Q: What chemical problem does this site pose for a binder?

A: The target, a DUF302 domain-containing protein from Thermoplasmatales, presents strands flanked by helices. Aromatic and aliphatic side chains lie beside lysines, acidic residues and exposed backbone. A binder has to cover the greasy parts while replacing the hydrogen bonds that polar groups would otherwise make with water.

Q: These are the starting sequences, with the nanobody numbered sequentially along its chain.

Target: MYAYEKVVDSGADQLFSRIYKKLKDENWVVVSYVDISEMMKKQYNITMEPYYIMDVCYPPAARELLDDNYDIGAFIPCKVILAQRDKKTKVIIPRPSVLSREFLNSSGKIAEKYEDIIINLVDAEIK

Starting nanobody: QVQLQESGGGLVQAGGSLRLSCAASGSTFRIQEMGWYRQAPGKEREFVAGILSPGVTDYADSVKGRFTISRDNDTVYLQMNSLKPEDTAVYYCAAALAVVGRDPDGMNYWGQGTQVTVSS

This is the structural model for those sequences.
Amino acid sequence: MYAYEKVVDSGADQLFSRIYKKLKDENWVVVSYVDISEMMKKQYNITMEPYYIMDVCYPPAARELLDDNYDIGAFIPCKVILAQRDKKTKVIIPRPSVLSREFLNSSGKIAEKYEDIIINLVDAEIK
Amino acid sequence: QVQLQESGGGLVQAGGSLRLSCAASGSTFRIQEMGWYRQAPGKEREFVAGILSPGVTDYADSVKGRFTISRDNDTVYLQMNSLKPEDTAVYYCAAALAVVGRDPDGMNYWGQGTQVTVSS
Repeated sequence: MYAYEKVVDSGADQLFSRIYKKLKDENWVVVSYVDISEMMKKQYNITMEPYYIMDVCYPPAARELLDDNYDIGAFIPCKVILAQRDKKTKVIIPRPSVLSREFLNSSGKIAEKYEDIIINLVDAEIK
Repeated sequence: QVQLQESGGGLVQAGGSLRLSCAASGSTFRIQEMGWYRQAPGKEREFVAGILSPGVTDYADSVKGRFTISRDNDTVYLQMNSLKPEDTAVYYCAAALAVVGRDPDGMNYWGQGTQVTVSS
């Protein structure tokens, strides 16, 4: 409801690589990412399964979205979350369109256009 | 504040191998991308290889299949096989606090460089 979600049998490291390449080929930019398992091991010596949060941007969309509602930065850049558990990975993409309608009094139409593109790219790649 | 220290350079005959390493220390922010660049005398610094923590790699066409980048936390390695005289350059380790791809201008920190010389 608030997000696209799908569980797949692939590991999160493999999915990260496949999604990164697909987004790059389609002129989307991964501007940043958080590697939760690396952080937990490095800082606290705690071992956990891979968990990644990717920040994904289409630069022309950023201007259009900010011009429409300057508070949209609470929900963009789009995120692709790869949460591995028990050899399966849950792929989560929060939907700025839904979140901005609920919390920012926005139509969400511009956000929906761009989030649908990334959701379709990721969904096709992880099949 | 962040210090990058390269090691492993040297003189090698064509067809030989070298392994470079670079350790980053002193960062209060997470290093998201590490990479190797090289600069031959009189030429611009060029991208060689880059890596993100989940193991995603990128290579310049001129080194693909011969060089392998790898990463262990904030230490990056470059295994250089089948070396050619045109690989002669100063090799620089670089680190970024964001994903920057091949653009050297996006890198936040640079090492001092290590000389690699490949004789024929």

How should I read the answers?

A: All structures and binding effects here are computed, and none is measured. Changes are always in the binder. Each variant is built on and compared with the incumbent, the best design so far.

Q: What does V99→W do in CDR3?

A: Predicted binding is far weaker. V99 rests against target V30, V31, S32 and Y33 and makes a backbone hydrogen bond with V31. With tryptophan, no reliable binding arrangement emerges. The large indole plausibly cannot fit while the two backbones stay close enough to bond.

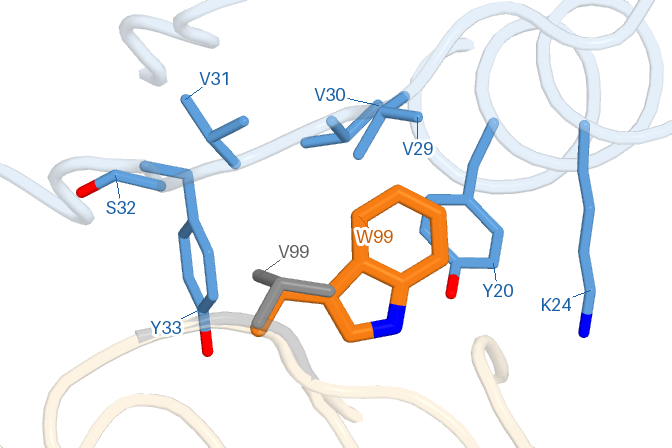
V99→W laid onto the incumbent's pose near target V30, V31 and Y33, with the old side chain gray, the new one orange and target residues blue. Dashes in these pictures mark polar contacts in a single prediction; the text goes by what most predictions agree on, which may be fewer bonds.

Q: What about S53→F + D58→E in CDR2?

A: The pair is expected to hurt badly. Binder S53 hydrogen-bonds with target Y33 and D35, and binder D58 forms a salt bridge with target K24. The variant cannot be placed with confidence. Phenylalanine removes a hydroxyl and adds bulk, while glutamate keeps the charge but extends its reach. Either could be responsible.

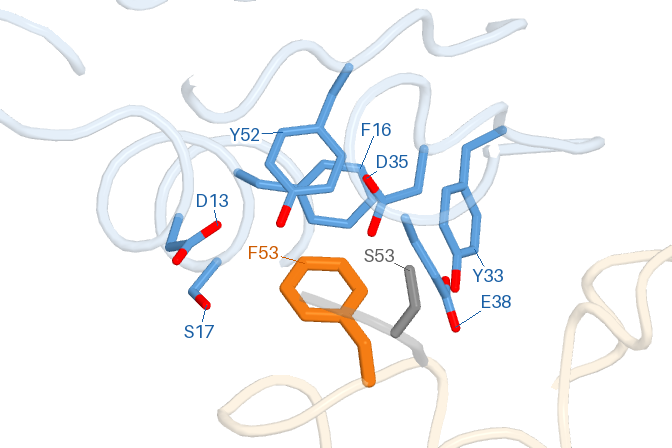
S53→F near target F16, Y33 and D35.

Q: How does V99→D fare?

A: It greatly weakens predicted binding, and the complex becomes uncertain. Aspartate is close to valine in size, but would bring a charge against target V30, V31 and Y33. Stripping water from a carboxylate without supplying a positive partner is probably costly.

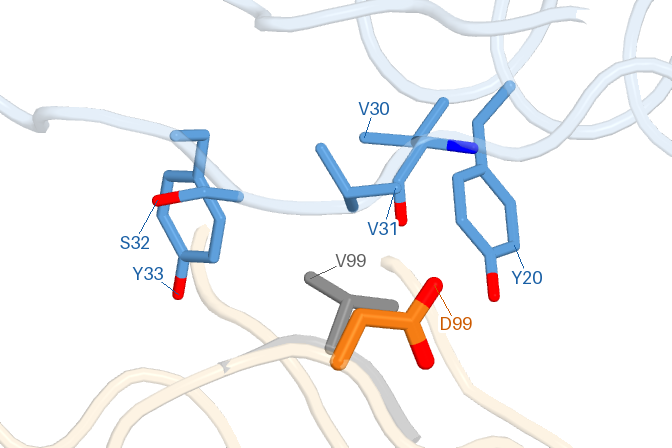
V99→D laid onto the incumbent's pose beside target V30, V31 and Y33.

Q: And L52→F + A98→R, in CDR2 and CDR3?

A: Predicted binding falls sharply. Binder L52 nestles among target F16, Y20 and Y33, whereas binder A98 only grazes V31. The variant has no dependable placement. A rigid ring might crowd the aromatic cluster that leucine fits, though the two changes are not separated here.

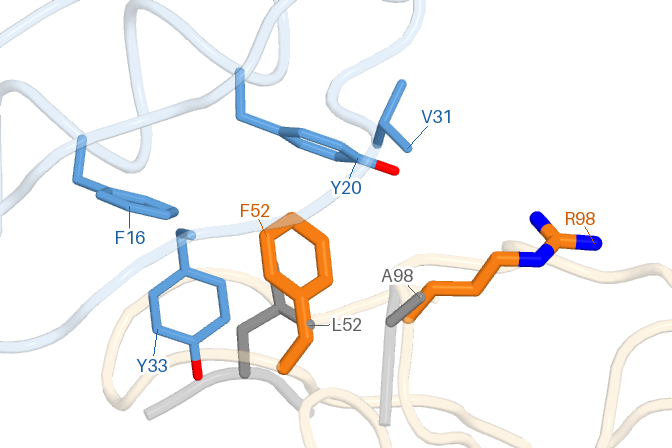
L52→F + A98→R with target F16, Y20, V31 and Y33.

Q: What happens with S53→N + P54→H in CDR2?

A: Together they are expected to hurt a great deal. Binder S53 bonds with target Y33 and D35, and binder P54 lies against F16, Y33 and Y52. Afterwards the model finds no convincing fit. Asparagine can hydrogen-bond but is larger than serine, and histidine replaces a compact nonpolar ring with a larger polar one, so both are suspects.

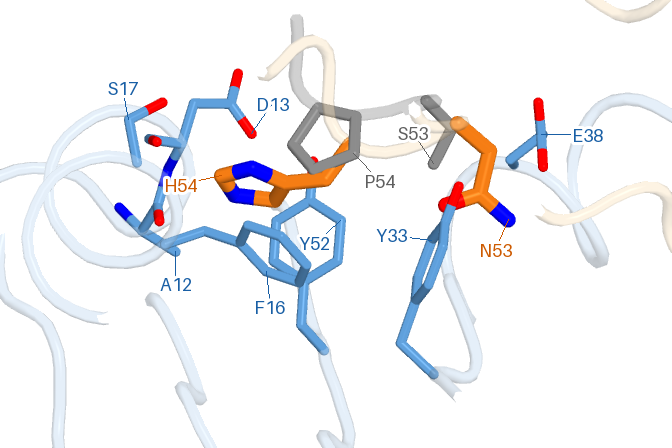
S53→N + P54→H laid onto the incumbent's pose near target F16, Y33 and Y52.

Q: How about R30→S + P54→F, in CDR1 and CDR2?

A: Predicted binding is much weaker. Binder R30 lies along target Y33, hydrogen-bonds to its backbone and pairs with E38. Serine has neither that reach nor that charge, and phenylalanine may be too big for proline's place among the target's aromatics. The variant's position is unresolved, and so is the blame.

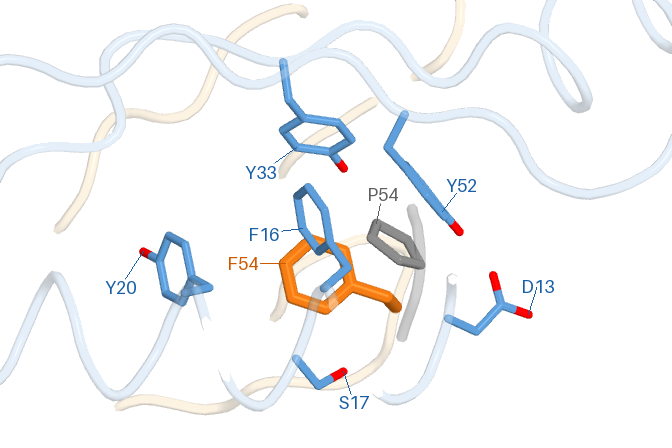
P54→F among target F16, Y20, Y33 and Y52.

Q: What does R30→S do alone?

A: It is expected to hurt severely, again leaving no trustworthy complex. This suggests that the starting design relies on the arginine's contacts with target Y33 and E38. It also means the previous result cannot be pinned on P54→F.

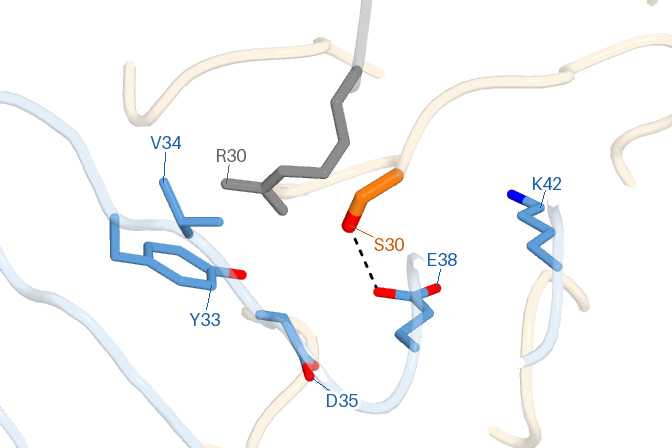
R30→S near target Y33, E38 and K42.

Q: What is the effect of V99→I?

A: Predicted binding is far weaker, with no credible placement. Isoleucine keeps valine's branching and nonpolar character and adds just one carbon. The old contacts do not explain so large a loss, although the space beside target V30 to Y33 may be very tight.

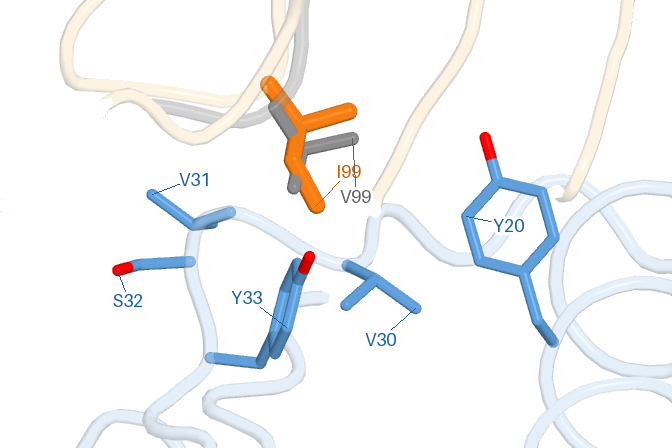
V99→I beside target V30, V31, S32 and Y33.

Q: And L52→N?

A: This change is expected to hurt greatly. Leucine's contacts with target F16, Y20 and Y33 give way to an uncertain arrangement. Asparagine has a similar outline, but its amide prefers water or hydrogen-bond partners, so the aromatic cluster probably needs a nonpolar neighbor.

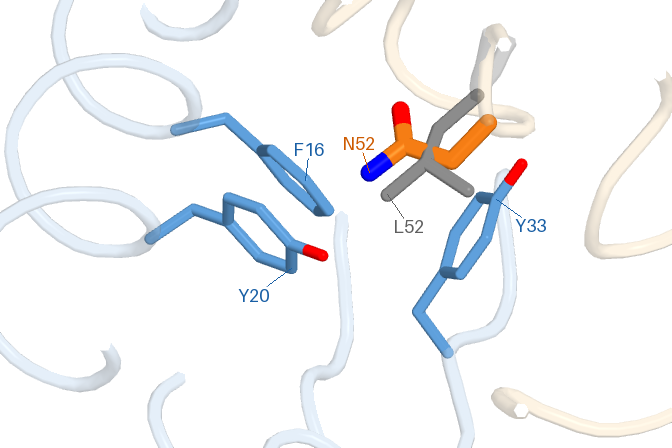
L52→N laid onto the incumbent's pose among target F16, Y20 and Y33.

Q: What follows from P54→A?

A: A steep drop in predicted binding follows, and the binder no longer docks convincingly. Alanine offers less surface to target F16, Y33 and Y52, and frees a backbone that proline restrains. Filling the space and shaping the loop may both matter.

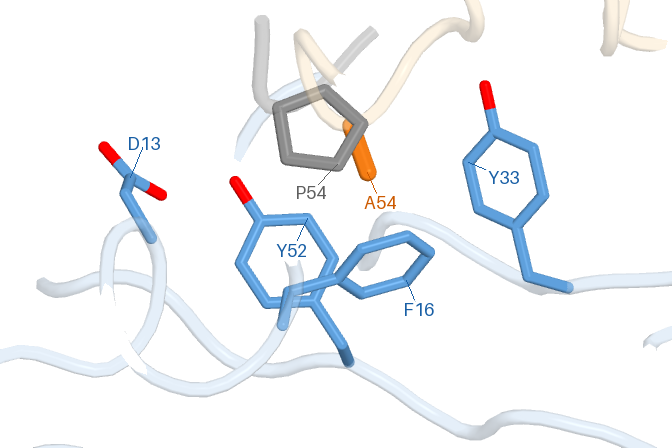
P54→A laid onto the incumbent's pose near target F16, Y33 and Y52.

Q: How does V56→Y + A98→R fare, in CDR2 and CDR3?

A: Predicted binding is stronger, and this variant becomes the incumbent. Binder V56 touches target F16, S17 and Y20. Tyrosine gives up F16 but reaches K21, plausibly because a broad ring suits the helix surface. R98, like alanine, only brushes target V31.

Elsewhere, binder R30 loses its contacts with target Y33 and E38. Framework R71 now pairs with E38, although it also nears the like-charged K42, and binder T28 hydrogen-bonds to K42. With so much rearranged, neither change can take sole credit.

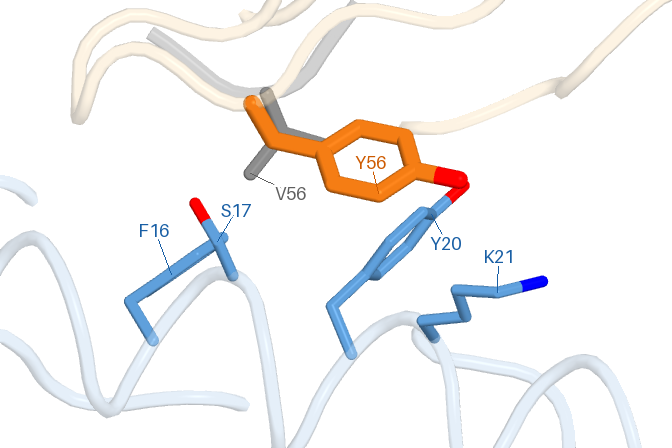
V56→Y beside target F16, S17, Y20 and K21.

Q: What about P54→E?

A: It is expected to hurt heavily, and no reliable complex is found. Glutamate removes proline's restraint and brings a charge toward target F16, Y33 and Y52, with acidic D13 and D35 nearby. As with alanine, losing the ring may be enough, and repulsion could add to it.

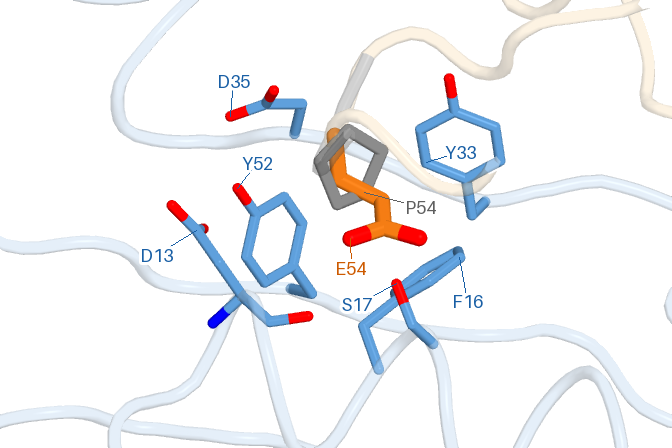
P54→E laid onto the incumbent's pose near target D13, F16, Y33 and D35.

Q: What does Q32→N do in CDR1?

A: It is expected to help, and joins the incumbent. Like glutamine, asparagine sits against target S32 and Y33 and keeps the hydrogen bonds with Y33. The only addition is an apparently unfavorable approach of binder D74 to target E38. The contacts do not explain the gain, though a shorter amide may be easier to hold against the strand.

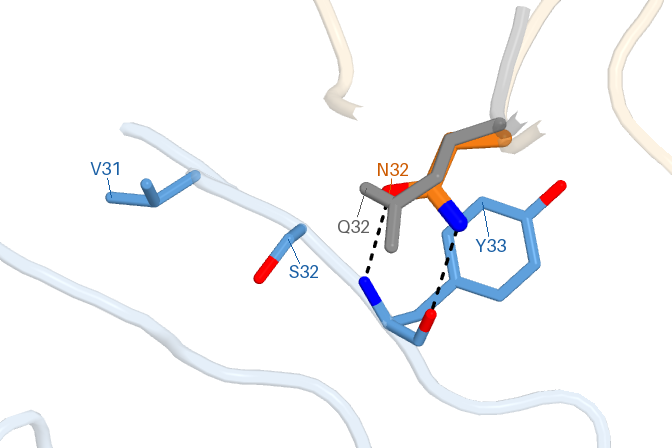
Q32→N beside target V31, S32 and Y33.

Q: And F29→Y, also in CDR1?

A: Predicted binding strengthens, so this change is carried forward too. Both rings lie against target M39, K42 and Q43, and tyrosine's hydroxyl may suit that partly polar helix surface. The new hydrogen bond, however, appears elsewhere, between binder Y56 and target K24, so the benefit could be indirect.

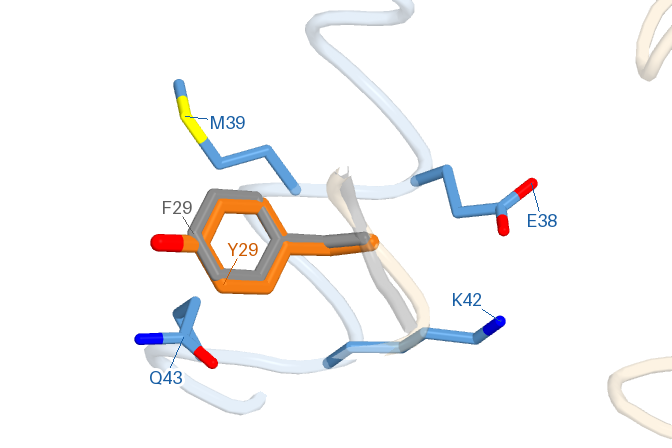
F29→Y beside target M39, K42 and Q43.

Q: How does R98→Y compare?

A: Predicted binding is weaker, and R98 stays. Arginine skims target V31 and S32, while tyrosine settles against S32. Binder P54 loses contact with target D13, and binder D74 moves away from the like-charged E38. These mixed effects give no clear cause, but closer contact at position 98 is evidently not enough.

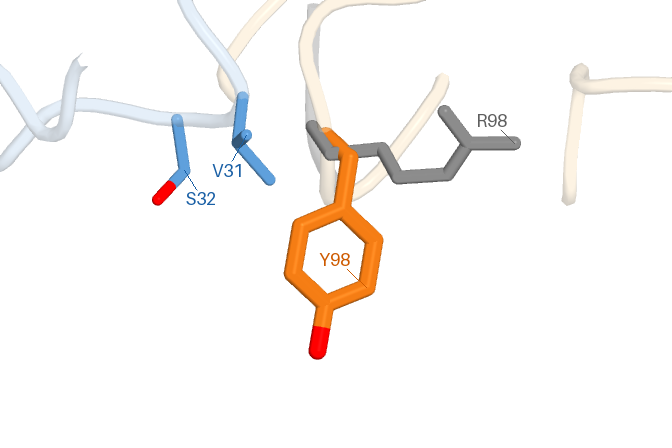
R98→Y near target V31 and S32.

Q: What happens with Y29→R + P54→L?

A: The combination is expected to hurt considerably. Binder Y29 covers target M39, K42 and Q43, and P54 meets D13, F16, Y33 and Y52. The variant has no well-supported position. Arginine would bring positive charge toward K42, and leucine lacks proline's backbone constraint. Either may contribute.

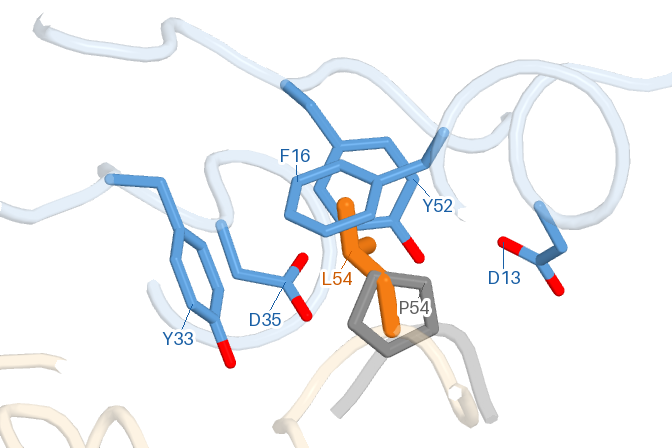
P54→L laid onto the incumbent's pose near target D13, F16, Y33 and Y52.

Q: What about T28→K + Y56→L, in CDR1 and CDR2?

A: Predicted binding is much weaker. Binder T28 hydrogen-bonds to target K42, while Y56 rests on S17 and Y20 and bonds to K24. How the variant would sit is unclear. Lysine could repel K42, and leucine has no hydroxyl for K24, but their effects cannot be told apart.

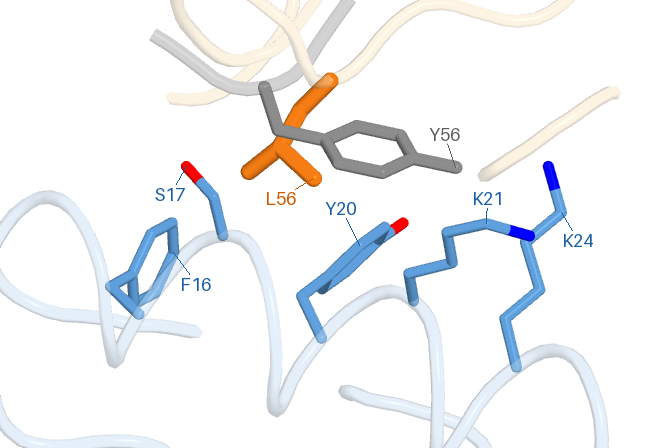
Y56→L near target S17, Y20 and K24.

Q: And L52→E + S53→I?

A: These are expected to hurt greatly, and the binder shifts on the target. E52 trades leucine's nonpolar contacts for a hydrogen bond to target Y20 and a salt bridge with K24. I53 takes over contact with F16, Y20 and Y33, but loses serine's bonds to Y33 and D35.

Binder Y56 now leans on target K24, and binder N73 bonds to K42. Meanwhile binder N32 loses its backbone bond to Y33, Y29 leaves K42, and P54 leaves D13. The new interactions apparently cannot repay the disturbed fit along the strand.

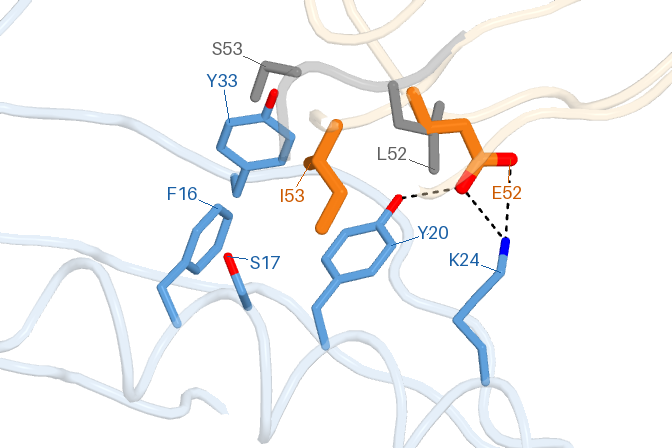
L52→E + S53→I near target F16, Y20, K24 and Y33, with the incumbent laid onto the new pose.

Q: Which design is best overall?

A: It carries F29→Y + Q32→N + V56→Y + A98→R. Its predicted binding is far stronger than the starting design's, with moderate confidence in the modelled interface.

Final nanobody: QVQLQESGGGLVQAGGSLRLSCAASGSTYRINEMGWYRQAPGKEREFVAGILSPGYTDYADSVKGRFTISRDNDTVYLQMNSLKPEDTAVYYCAAALRVVGRDPDGMNYWGQGTQVTVSS

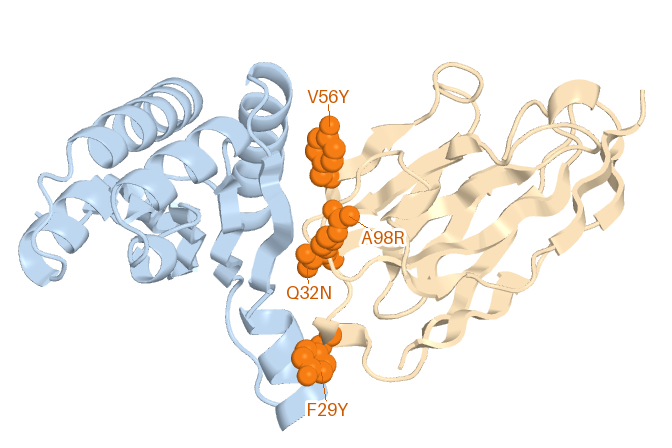
The final complex, with the target pale blue, the binder pale orange and side chains that differ from the start as orange spheres.

Q: What does this target want from a binder?

A: The predictions favor a closely fitted core around target F16, Y20, Y33 and the V30 to S32 stretch. That means nonpolar leucine at binder position 52, proline at 54 and valine at 99, whose backbone bonds to V31. A short amide at 32 suits the strand. Serine at 53 bonds to Y33 and D35, although it is never varied alone.

Around that core, the predictions favor tyrosine at 29 against target M39, K42 and Q43. The best design also has tyrosine at 56 reaching K24, and arginine at 98, which is preferred to tyrosine; the gains from these two over the original residues are not separated. Binder T28 and D74 engage target K42, and R71 engages E38. R30 matters in the starting design, though its contacts later disappear.

The predictions argue against extra bulk or charge at 99, a polar side chain at 52, replacing proline at 54, and giving up hydrogen bonds to the strand for a salt bridge nearby.